A binder for this site on the bacterial UPF0301 protein BT_1078 had to satisfy two kinds of chemistry at once. The strands and loops of the site placed nonpolar side chains and glycines close to charged groups, so covering the oily surface risked burying a charge without a partner. The binder was a nanobody, numbered here sequentially along its chain, as is the target.

Target sequence: MNIDSDIFKIQSNNVLPSRGKILISEPFLRDATFGRSVVLLIDHTEEGSMGLIINKQLPIFVNDIIKEFKYIENIPLYKGGPIATDTLFYLHTLADIPGAIPISKGLYLNGDFDEIKKYILQGNKVDRYIRFFLGYSGWESEQLSTELKENTWLVSKEENAYLMNGDTKDMWKQALEKLGSKYETWSRFPQVPTFN

Starting nanobody: QVQLVESGGGLVQAGGSLRLSCTASGRTSSIMTSAWFRQAPGKEREFLATVNWSDGATYYMDSVKGRFTISRDKGKNTVYLQMDSLKPEDTAVYYCTATLLFNINNQYWGQGTQVTVSS

Folding the sequences together gives this model.
Amino acid sequence: MNIDSDIFKIQSNNVLPSRGKILISEPFLRDATFGRSVVLLIDHTEEGSMGLIINKQLPIFVNDIIKEFKYIENIPLYKGGPIATDTLFYLHTLADIPGAIPISKGLYLNGDFDEIKKYILQGNKVDRYIRFFLGYSGWESEQLSTELKENTWLVSKEENAYLMNGDTKDMWKQALEKLGSKYETWSRFPQVPTFN
Amino acid sequence: QVQLVESGGGLVQAGGSLRLSCTASGRTSSIMTSAWFRQAPGKEREFLATVNWSDGATYYMDSVKGRFTISRDKGKNTVYLQMDSLKPEDTAVYYCTATLLFNINNQYWGQGTQVTVSS
């Protein structure tokens, strides 16, 4: 009897990347930044891809860098990636934000930050409406396609309710479980510590 | 390293339509998004709409939703603004912009094209 080794084989799901889809790291990736990450693609072109890691919360809040928010309930801040880590990115579902970039239906990136601040300072709900990130993730030209061939990532499309959920602790596991029983098995593997 | 040239502006009567074009040259394969802005005399520049080049996804300000349509043709390196049901209040210089992948905080701007809507 040959043991079917498919459940242990780390293999990409052959879904093509595009803006608004997520990348889900394979369970044994030993990268300090991308290990067990979920990355939202904000664009994918022949010149490369940009993404935001959406499940890696920083130990500081937006309130620590935007002093106008001193008296606002703490707003979580995430590491979007290792590039331009001094630059704030914001993912949101708000209408009428000048210059916002469409990511998918009902989901937008950036736009006029004064309008974002006004929305928050007026006492409007932030959780599930706006998420903040420092830095972004980048792939040059053919780099993402190469990583897919090397089985580094699964690709999936998720609803805005998942992407904008402030409870990010289990996002990687949840994304795998939604893809089916093979990938659900991967979500139960123990995580190996990474070294810097 | 991207140049943008608007065209299609002119004089039109209220209720009429115009289609603006913005042709890109240079490093056009790096364009992530294009947008349209306008500036009326004595007013601040106003954002109207954005289109993503990869799949044509759009975002509109409520003030123009339903009357204006942004689109793009990757084969011609051109973005369009179809303006319908024009009003005298739409009189402005119209500018197209482009934003490049990996440099989304910097925009390239065209010279603008005048649109005048007569009553």
């Amino acid at each position: 009897m040959n043991i079917d080794s498919d459940i242990f084989k780390i293999q990409s799901n052959n879904v093509l990347p595009s803006r608004g889809k997520i990348l889900i790291s394979e369970p044994f990736l030993r990268d300090a930044t991308f290990g067990r990450s979920v990355v939202l693609l904000i664009d994918h072109t022949e010149e490369g891809s940009m993404g935001l890691i959406i499940n890696k919360q920083l130990p500081i809040f937006v309130n620590d860098i935007i002093k106008e928010f001193k008296y606002i309930e703490n707003i979580p801040l995430y590491k979007g990636g290792p590039i331009a880590t001094d630059t704030l990115f914001y993912l949101h579902t708000l209408a009428d934000i000048p210059g916002a970039i469409p990511i998918s239906k009902g989901l937008y990136l950036n736009g006029d930050f004064d309008e974002i601040k006004k929305y928050i300072l007026q006492g409007n709900k932030v959780d599930r409406y706006i998420r903040f990130f420092l830095g972004y993730s980048g792939w040059e030209s053919e780099q993402l396609s190469t990583e897919l061939k090397e089985n580094t990532w699964l690709v999936s499309k998720e609803e805005n309710a998942y992407l904008m959920n402030g409870d990010t602790k289990d996002m990687w596991k949840q994304a795998l479980e939604k893809l089916g029983s093979k990938y659900e098995t991967w979500s139960r593997f123990p995580q190996v510590p990474t070294f810097n | 390293q991207v140049q943008l040239v608007e065209s299609g502006g002119g004089l039109v009567q209220a209720g009429g339509s115009l289609r603006l074009s913005c042709t890109a040259s240079g490093r056009t394969s790096s364009i992530m998004t294009s947008a349209w802005f306008r500036q009326a005399p004595g007013k601040e520049r106003e954002f109207l709409a954005t289109v993503n080049w990869s799949d044509g996804a759009t975002y509109y300000m409520d003030s123009v939703k339903g009357r204006f349509t942004i689109s793009r043709d990757k084969g011609k390196n051109t973005v369009y603004l179809q303006m319908d049901s024009l009003k005298p209040e739409d009189t402005a210089v119209y500018y197209c912009t482009a934003t490049l992948l990996f440099n989304i905080n910097n925009q390239y701007w065209g010279q603008g094209t005048q649109v005048t809507v007569s009553s």

Every structure and binding outcome described here came from computation, not experiment. A script chose the mutations, and each mutant was compared with the best design so far, called the working design.

The first mutant combined S29W in CDR1 with F102Y in CDR3, and it was predicted to bind far less strongly than the starting design. The binder's Ser29 had hydrogen-bonded to the target's Glu47, while its Phe102 had rested on the target's Gly48, Ser49, Met50, Tyr136 and Gly138. The mutant could not be placed reliably on the target, and neither mutation could be blamed separately.

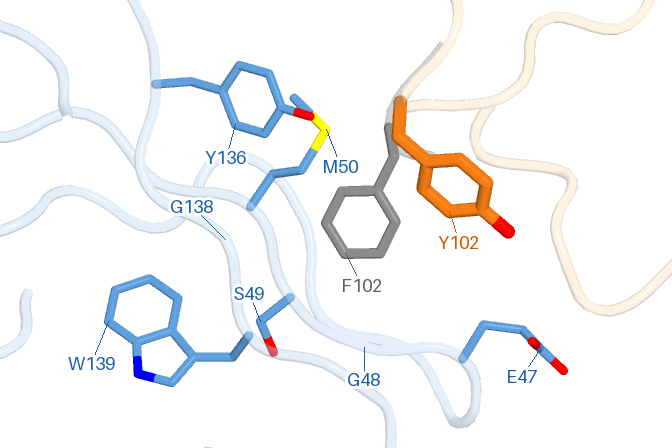
F102Y, overlaid on the earlier pose near the target's Met50, Tyr136 and Gly138, with the old side chain gray, the new one orange and target residues blue. The close-ups each come from a single predicted structure, whose polar contacts are dashed; the discussion ignores those that don't recur across predictions.

The I104F mutant looked like a large step backward in predicted binding. Ile104, in CDR3, had packed against the target's Met50 and Phe89. No dependable model of the new complex emerged, but a rigid ring may have fitted poorly where a branched aliphatic chain had sat.

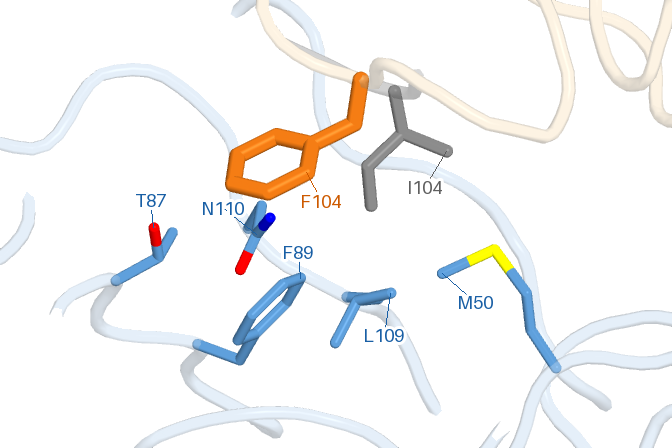
I104F, overlaid on the earlier pose near the target's Met50, Phe89 and Leu109.

Together, S30L and S54N hurt predicted binding severely. The binder's Ser30 had only grazed the target's Glu47, whereas Ser54, in CDR2, had hydrogen-bonded to the target's Asp43. Disturbing that bond was a plausible cause, although the mutant's position was uncertain and the mutations were not separated.

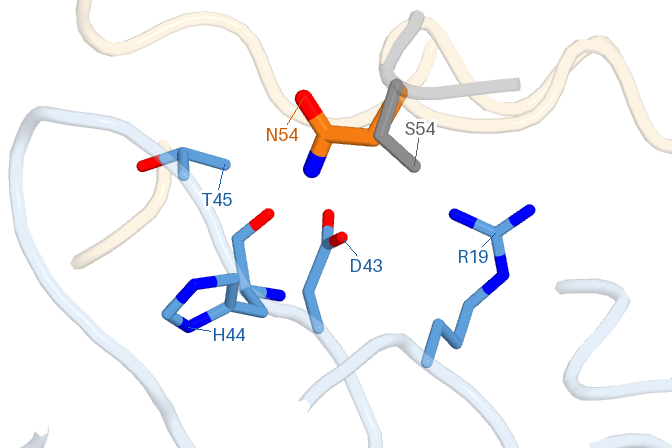
S54N, overlaid on the earlier pose near the target's Arg19 and Asp43.

The binder with F102V was expected to bind much less avidly than the working design, and it found no convincing orientation. Glycines leave backbone exposed for a flat ring to lie against, and valine was probably too short to cover the target's surface around Gly48 and Gly138.

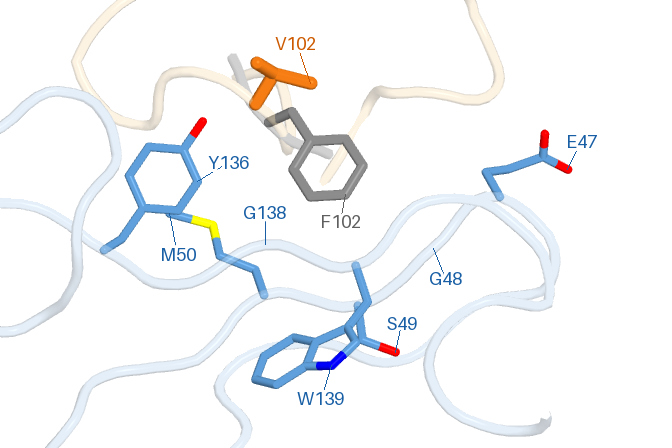
F102V beside the target's Gly48, Met50, Tyr136 and Gly138.

For T50V, the modelled outcome was a far looser binder. Thr50, in CDR2, had touched the target's Pro102, and the mutant gave no trustworthy arrangement. Since valine has nearly the shape of threonine, that contact did not explain the loss.

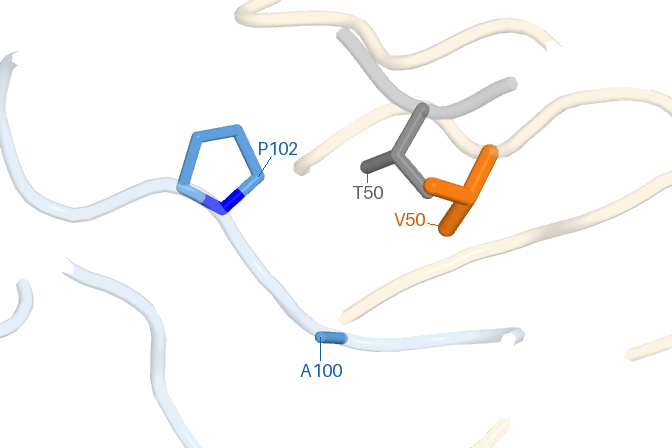
T50V beside the target's Ala100 and Pro102.

If Y59V were made, binding would probably be about unchanged, by this prediction. Tyr59, in CDR2, had hydrogen-bonded to the target's backbone at Asp96 and Ile97 and packed on its Ile97, Ala100, Pro102 and Tyr108. Valine retained only the packing on Pro102 and Tyr108. Elsewhere, the binder's Asp62 lost contact with the target's Asp96, and its Asn105 gained a hydrogen bond to the target's Asn110. The tyrosine's bonds thus seemed dispensable, or their loss was offset. The starting sequence remained the working design.

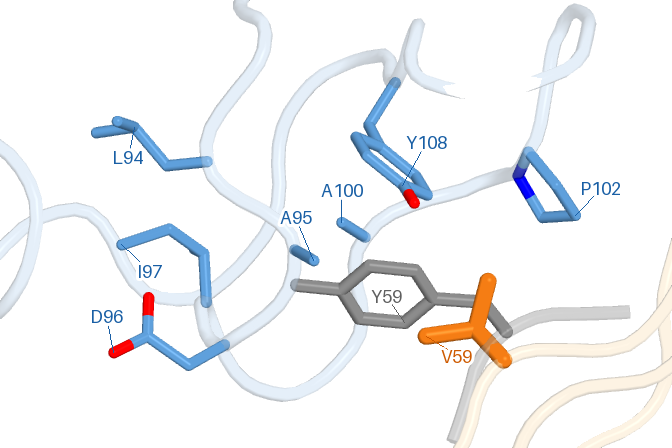
Y59V beside the target's Asp96, Ile97, Pro102 and Tyr108.

The N52F mutant was predicted to bind more strongly, and it became the working design. Asn52, in CDR2, had touched only the target's Arg19, whereas the phenyl ring also reached Asp43, Ile101 and Pro102, probably filling unused space. The binder's Ile104 gained packing on the target's Ile101 and Leu109. Meanwhile, its Ser29 lost the hydrogen bond to Glu47, and its Tyr59 switched its backbone bonding to the target's Ala95.

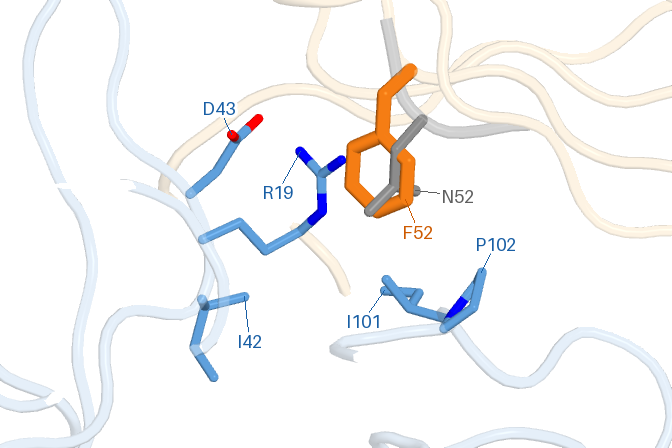
N52F beside the target's Arg19, Asp43, Ile101 and Pro102.

The mutant carrying M32L and F52H looked like an improvement in the calculations, and both mutations were carried forward. In CDR1, Met32 had packed on the target's Asp43 and Ile101, and leucine kept the Asp43 contact in this model. The binder's His52 gave up some of the phenylalanine's packing but still lay against the target's Arg19, now hydrogen-bonding to it and to the backbone of Pro102. An imidazole ring can both donate and accept hydrogen bonds, which may have suited these partners, although the gain belonged to the pair of mutations.

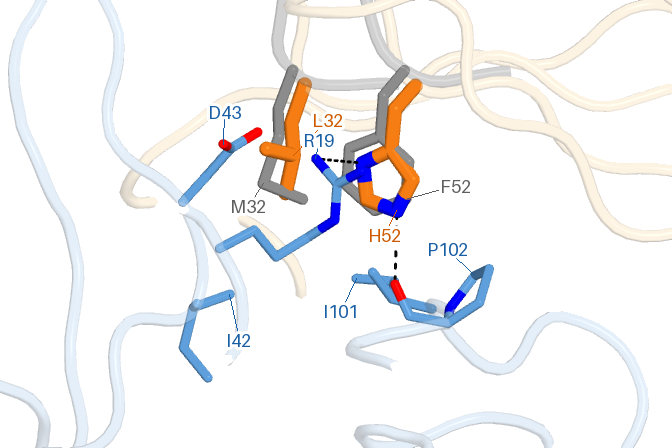
F52H and M32L beside the target's Arg19, Asp43, Ile101 and Pro102.

The T99V change helped predicted binding and was kept. Both threonine and valine at this CDR3 position merely brushed the target's Ile101, and the only new contact joined the binder's framework Met61 to the target's Asp96. The contacts offered no clear explanation. The working design now contained Leu32, His52 and Val99.

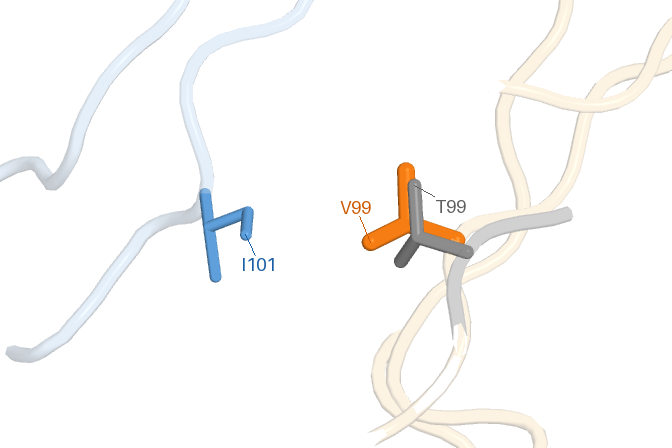
T99V beside the target's Ile101.

With S54E, the binder was expected to hold the target far less avidly. In the working design, Ser54 hydrogen-bonded to both Arg19 and Asp43 of the target. Glutamate lost those bonds and lay against the target's Thr45 instead. It was probably too long for the serine's place, and its negative charge was a poor match for Asp43.

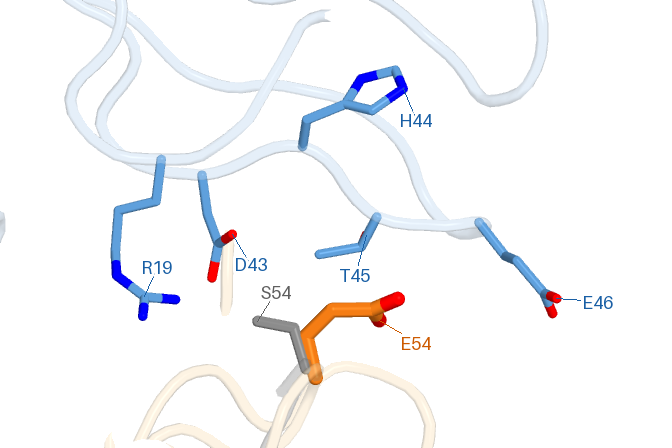
S54E beside the target's Arg19, Asp43 and Thr45.

When F102V was made in this newer background, the predicted result was a much looser binder. The ring had covered the target's Gly48, Ser49, Met50 and Tyr136, and without it the complex again could not be modelled with confidence. The gains elsewhere had apparently not reduced the need for this side chain.

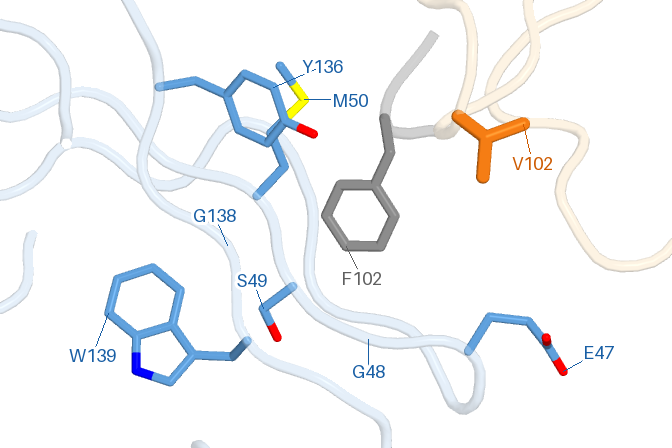
F102V, overlaid on the earlier pose near the target's Gly48, Ser49, Met50 and Tyr136.

If H52Y were made, modelled binding would probably be compromised. Tyrosine packed on the target's Arg19, Asp43 and Pro102 and preserved the bond to the Pro102 backbone. However, both this position and the binder's Ser54 lost their hydrogen bonds to Arg19. The larger ring seemed to disturb the polar network, for which its extra packing did not compensate.

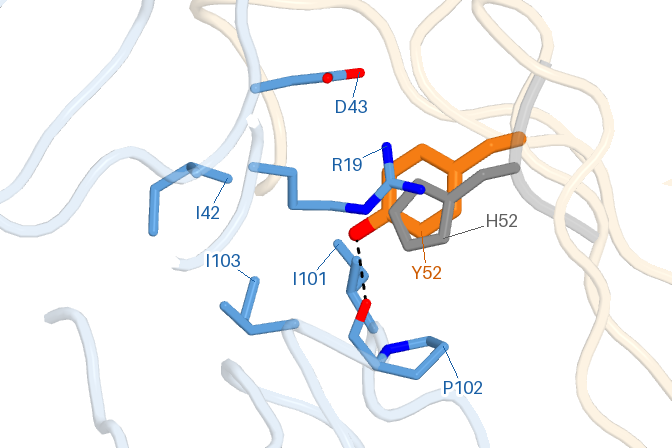
H52Y beside the target's Arg19, Asp43 and Pro102.

The mutant with L32F and H52F was computed to bind far less strongly than the working design. The binder's Leu32 had by now been touching both Asp43 and Ile101 of the target, and Phe32 additionally reached Ile42. Phe52 packed on the target's Arg19, Ile101 and Pro102 but could not make histidine's hydrogen bonds. The binder's Thr50 and Ile104 also lost contact with Pro102 and Ile101, respectively, suggesting that the two rings crowded this region.

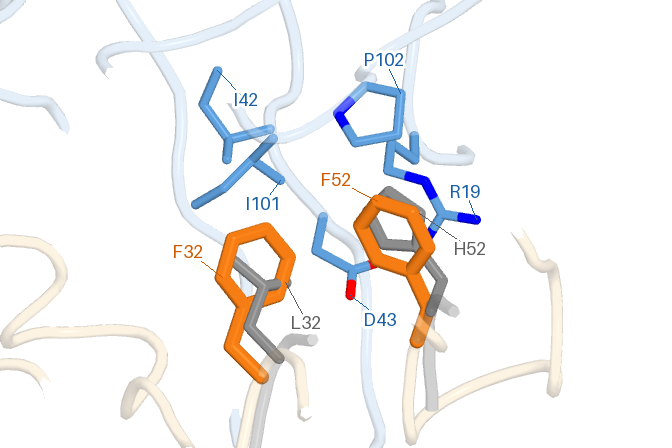
H52F and L32F beside the target's Arg19, Ile42, Asp43, Ile101 and Pro102.

The L101F mutant looked like a major setback for predicted binding. Leu101, in CDR3, had packed on the target's Gly48 and Met50, and phenylalanine added Ser49. Yet the binder's neighboring Phe102 lost Gly48, and its Ser29 lost the target's Glu47. The new ring may have won its contact by displacing better-placed side chains.

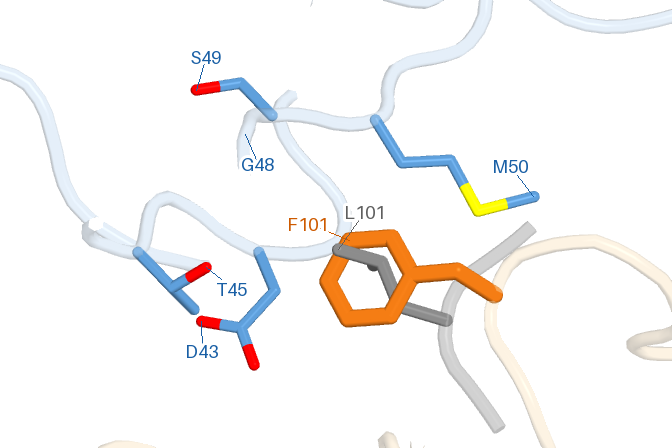
L101F beside the target's Gly48, Ser49 and Met50.

On its own, L32F hurt predicted binding. The ring again added the target's Ile42 to Asp43 and Ile101, while the binder's Ile104 lost its packing on Ile101 and its Asp62 approached the like-charged Asp96 of the target. Extra bulk at position 32 therefore seemed costly in itself. The loss was smaller than when H52F accompanied it, which supported a preference for histidine at position 52.

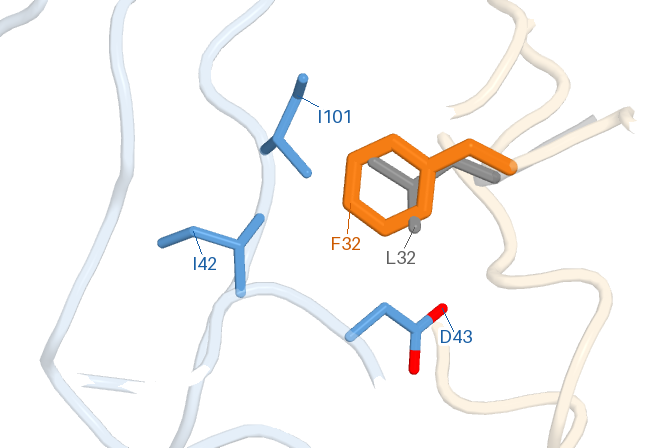
L32F beside the target's Ile42, Asp43 and Ile101.

The binder with Y59W was expected to bind about as avidly as the working design, and the mutation was not kept. Tryptophan exchanged the hydrogen bond to the target's Ala95 backbone for packing on that residue. Like tyrosine and valine, it touched the target's Pro102 and Tyr108, which may have been all that this position required.

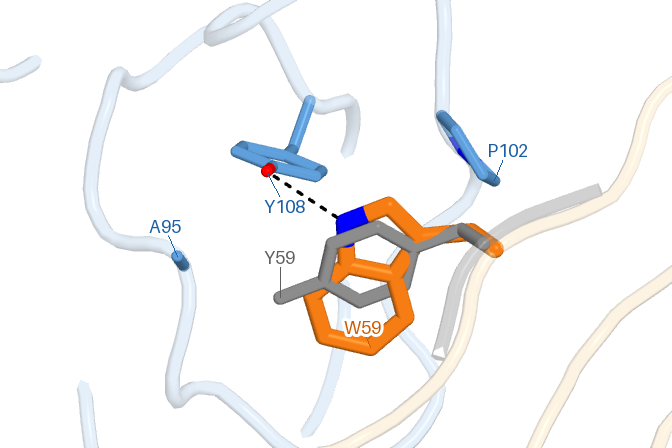
Y59W beside the target's Ala95, Pro102 and Tyr108.

For I104F in this background, the computed outcome was a far looser binder. Phenylalanine touched the same target residues as isoleucine, namely Met50, Phe89, Ile101 and Leu109, but the binder's adjacent Asn105 lost its hydrogen bond to the target's Asn110. With the first I104F result, this suggested a hydrophobic patch that was sensitive to shape and could not take a ring without disturbing the loop.

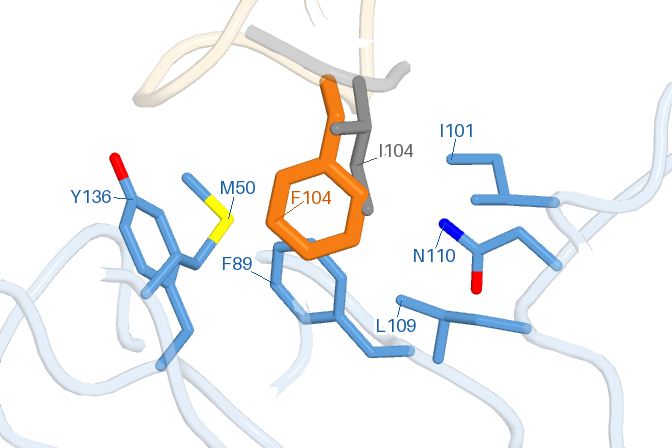
I104F beside the target's Met50, Phe89, Ile101, Leu109 and Asn110.

The best design overall carried M32L, N52H and T99V. Its interface was modelled with confidence, and it was predicted to bind far better than the starting nanobody.

Final sequence: QVQLVESGGGLVQAGGSLRLSCTASGRTSSILTSAWFRQAPGKEREFLATVHWSDGATYYMDSVKGRFTISRDKGKNTVYLQMDSLKPEDTAVYYCTAVLLFNINNQYWGQGTQVTVSS

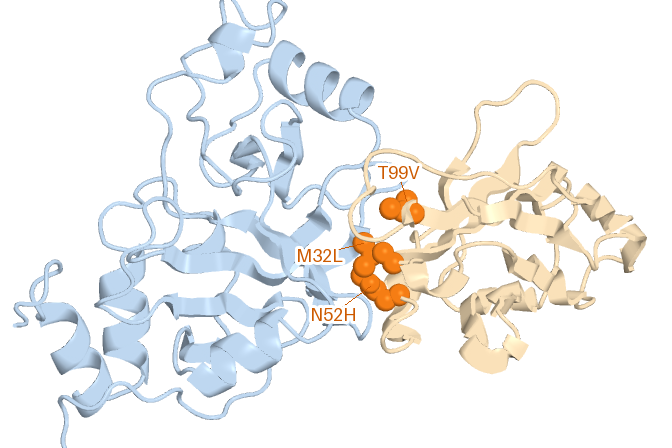
The final complex, with the target pale blue, the binder pale orange and the side chains that differ from the start as orange spheres.

The predictions favored a binder that met this target with a nonpolar CDR3 and a compact polar group in CDR2. In CDR3, they favored phenylalanine at 102 over the target's Gly48, Ser49, Met50 and Tyr136, flanked by leucine at 101 and by isoleucine at 104 against the target's Met50, Phe89, Ile101 and Leu109. In CDR2, they favored histidine at 52 and serine at 54, hydrogen-bonded among the target's Arg19, Asp43 and Pro102 backbone, alongside the binder's Asp55, which kept its salt bridge to Arg19.

Leucine suited binder position 32, and threonine at 50 and valine at 99 were preferred for reasons the contacts did not reveal. Position 59 tolerated both smaller and larger hydrophobic side chains. The predictions argued against shrinking Phe102, placing glutamate at 54 or tyrosine in place of His52, and putting phenylalanine at 32, 101 or 104, where a bulkier side chain cost its neighbors their contacts.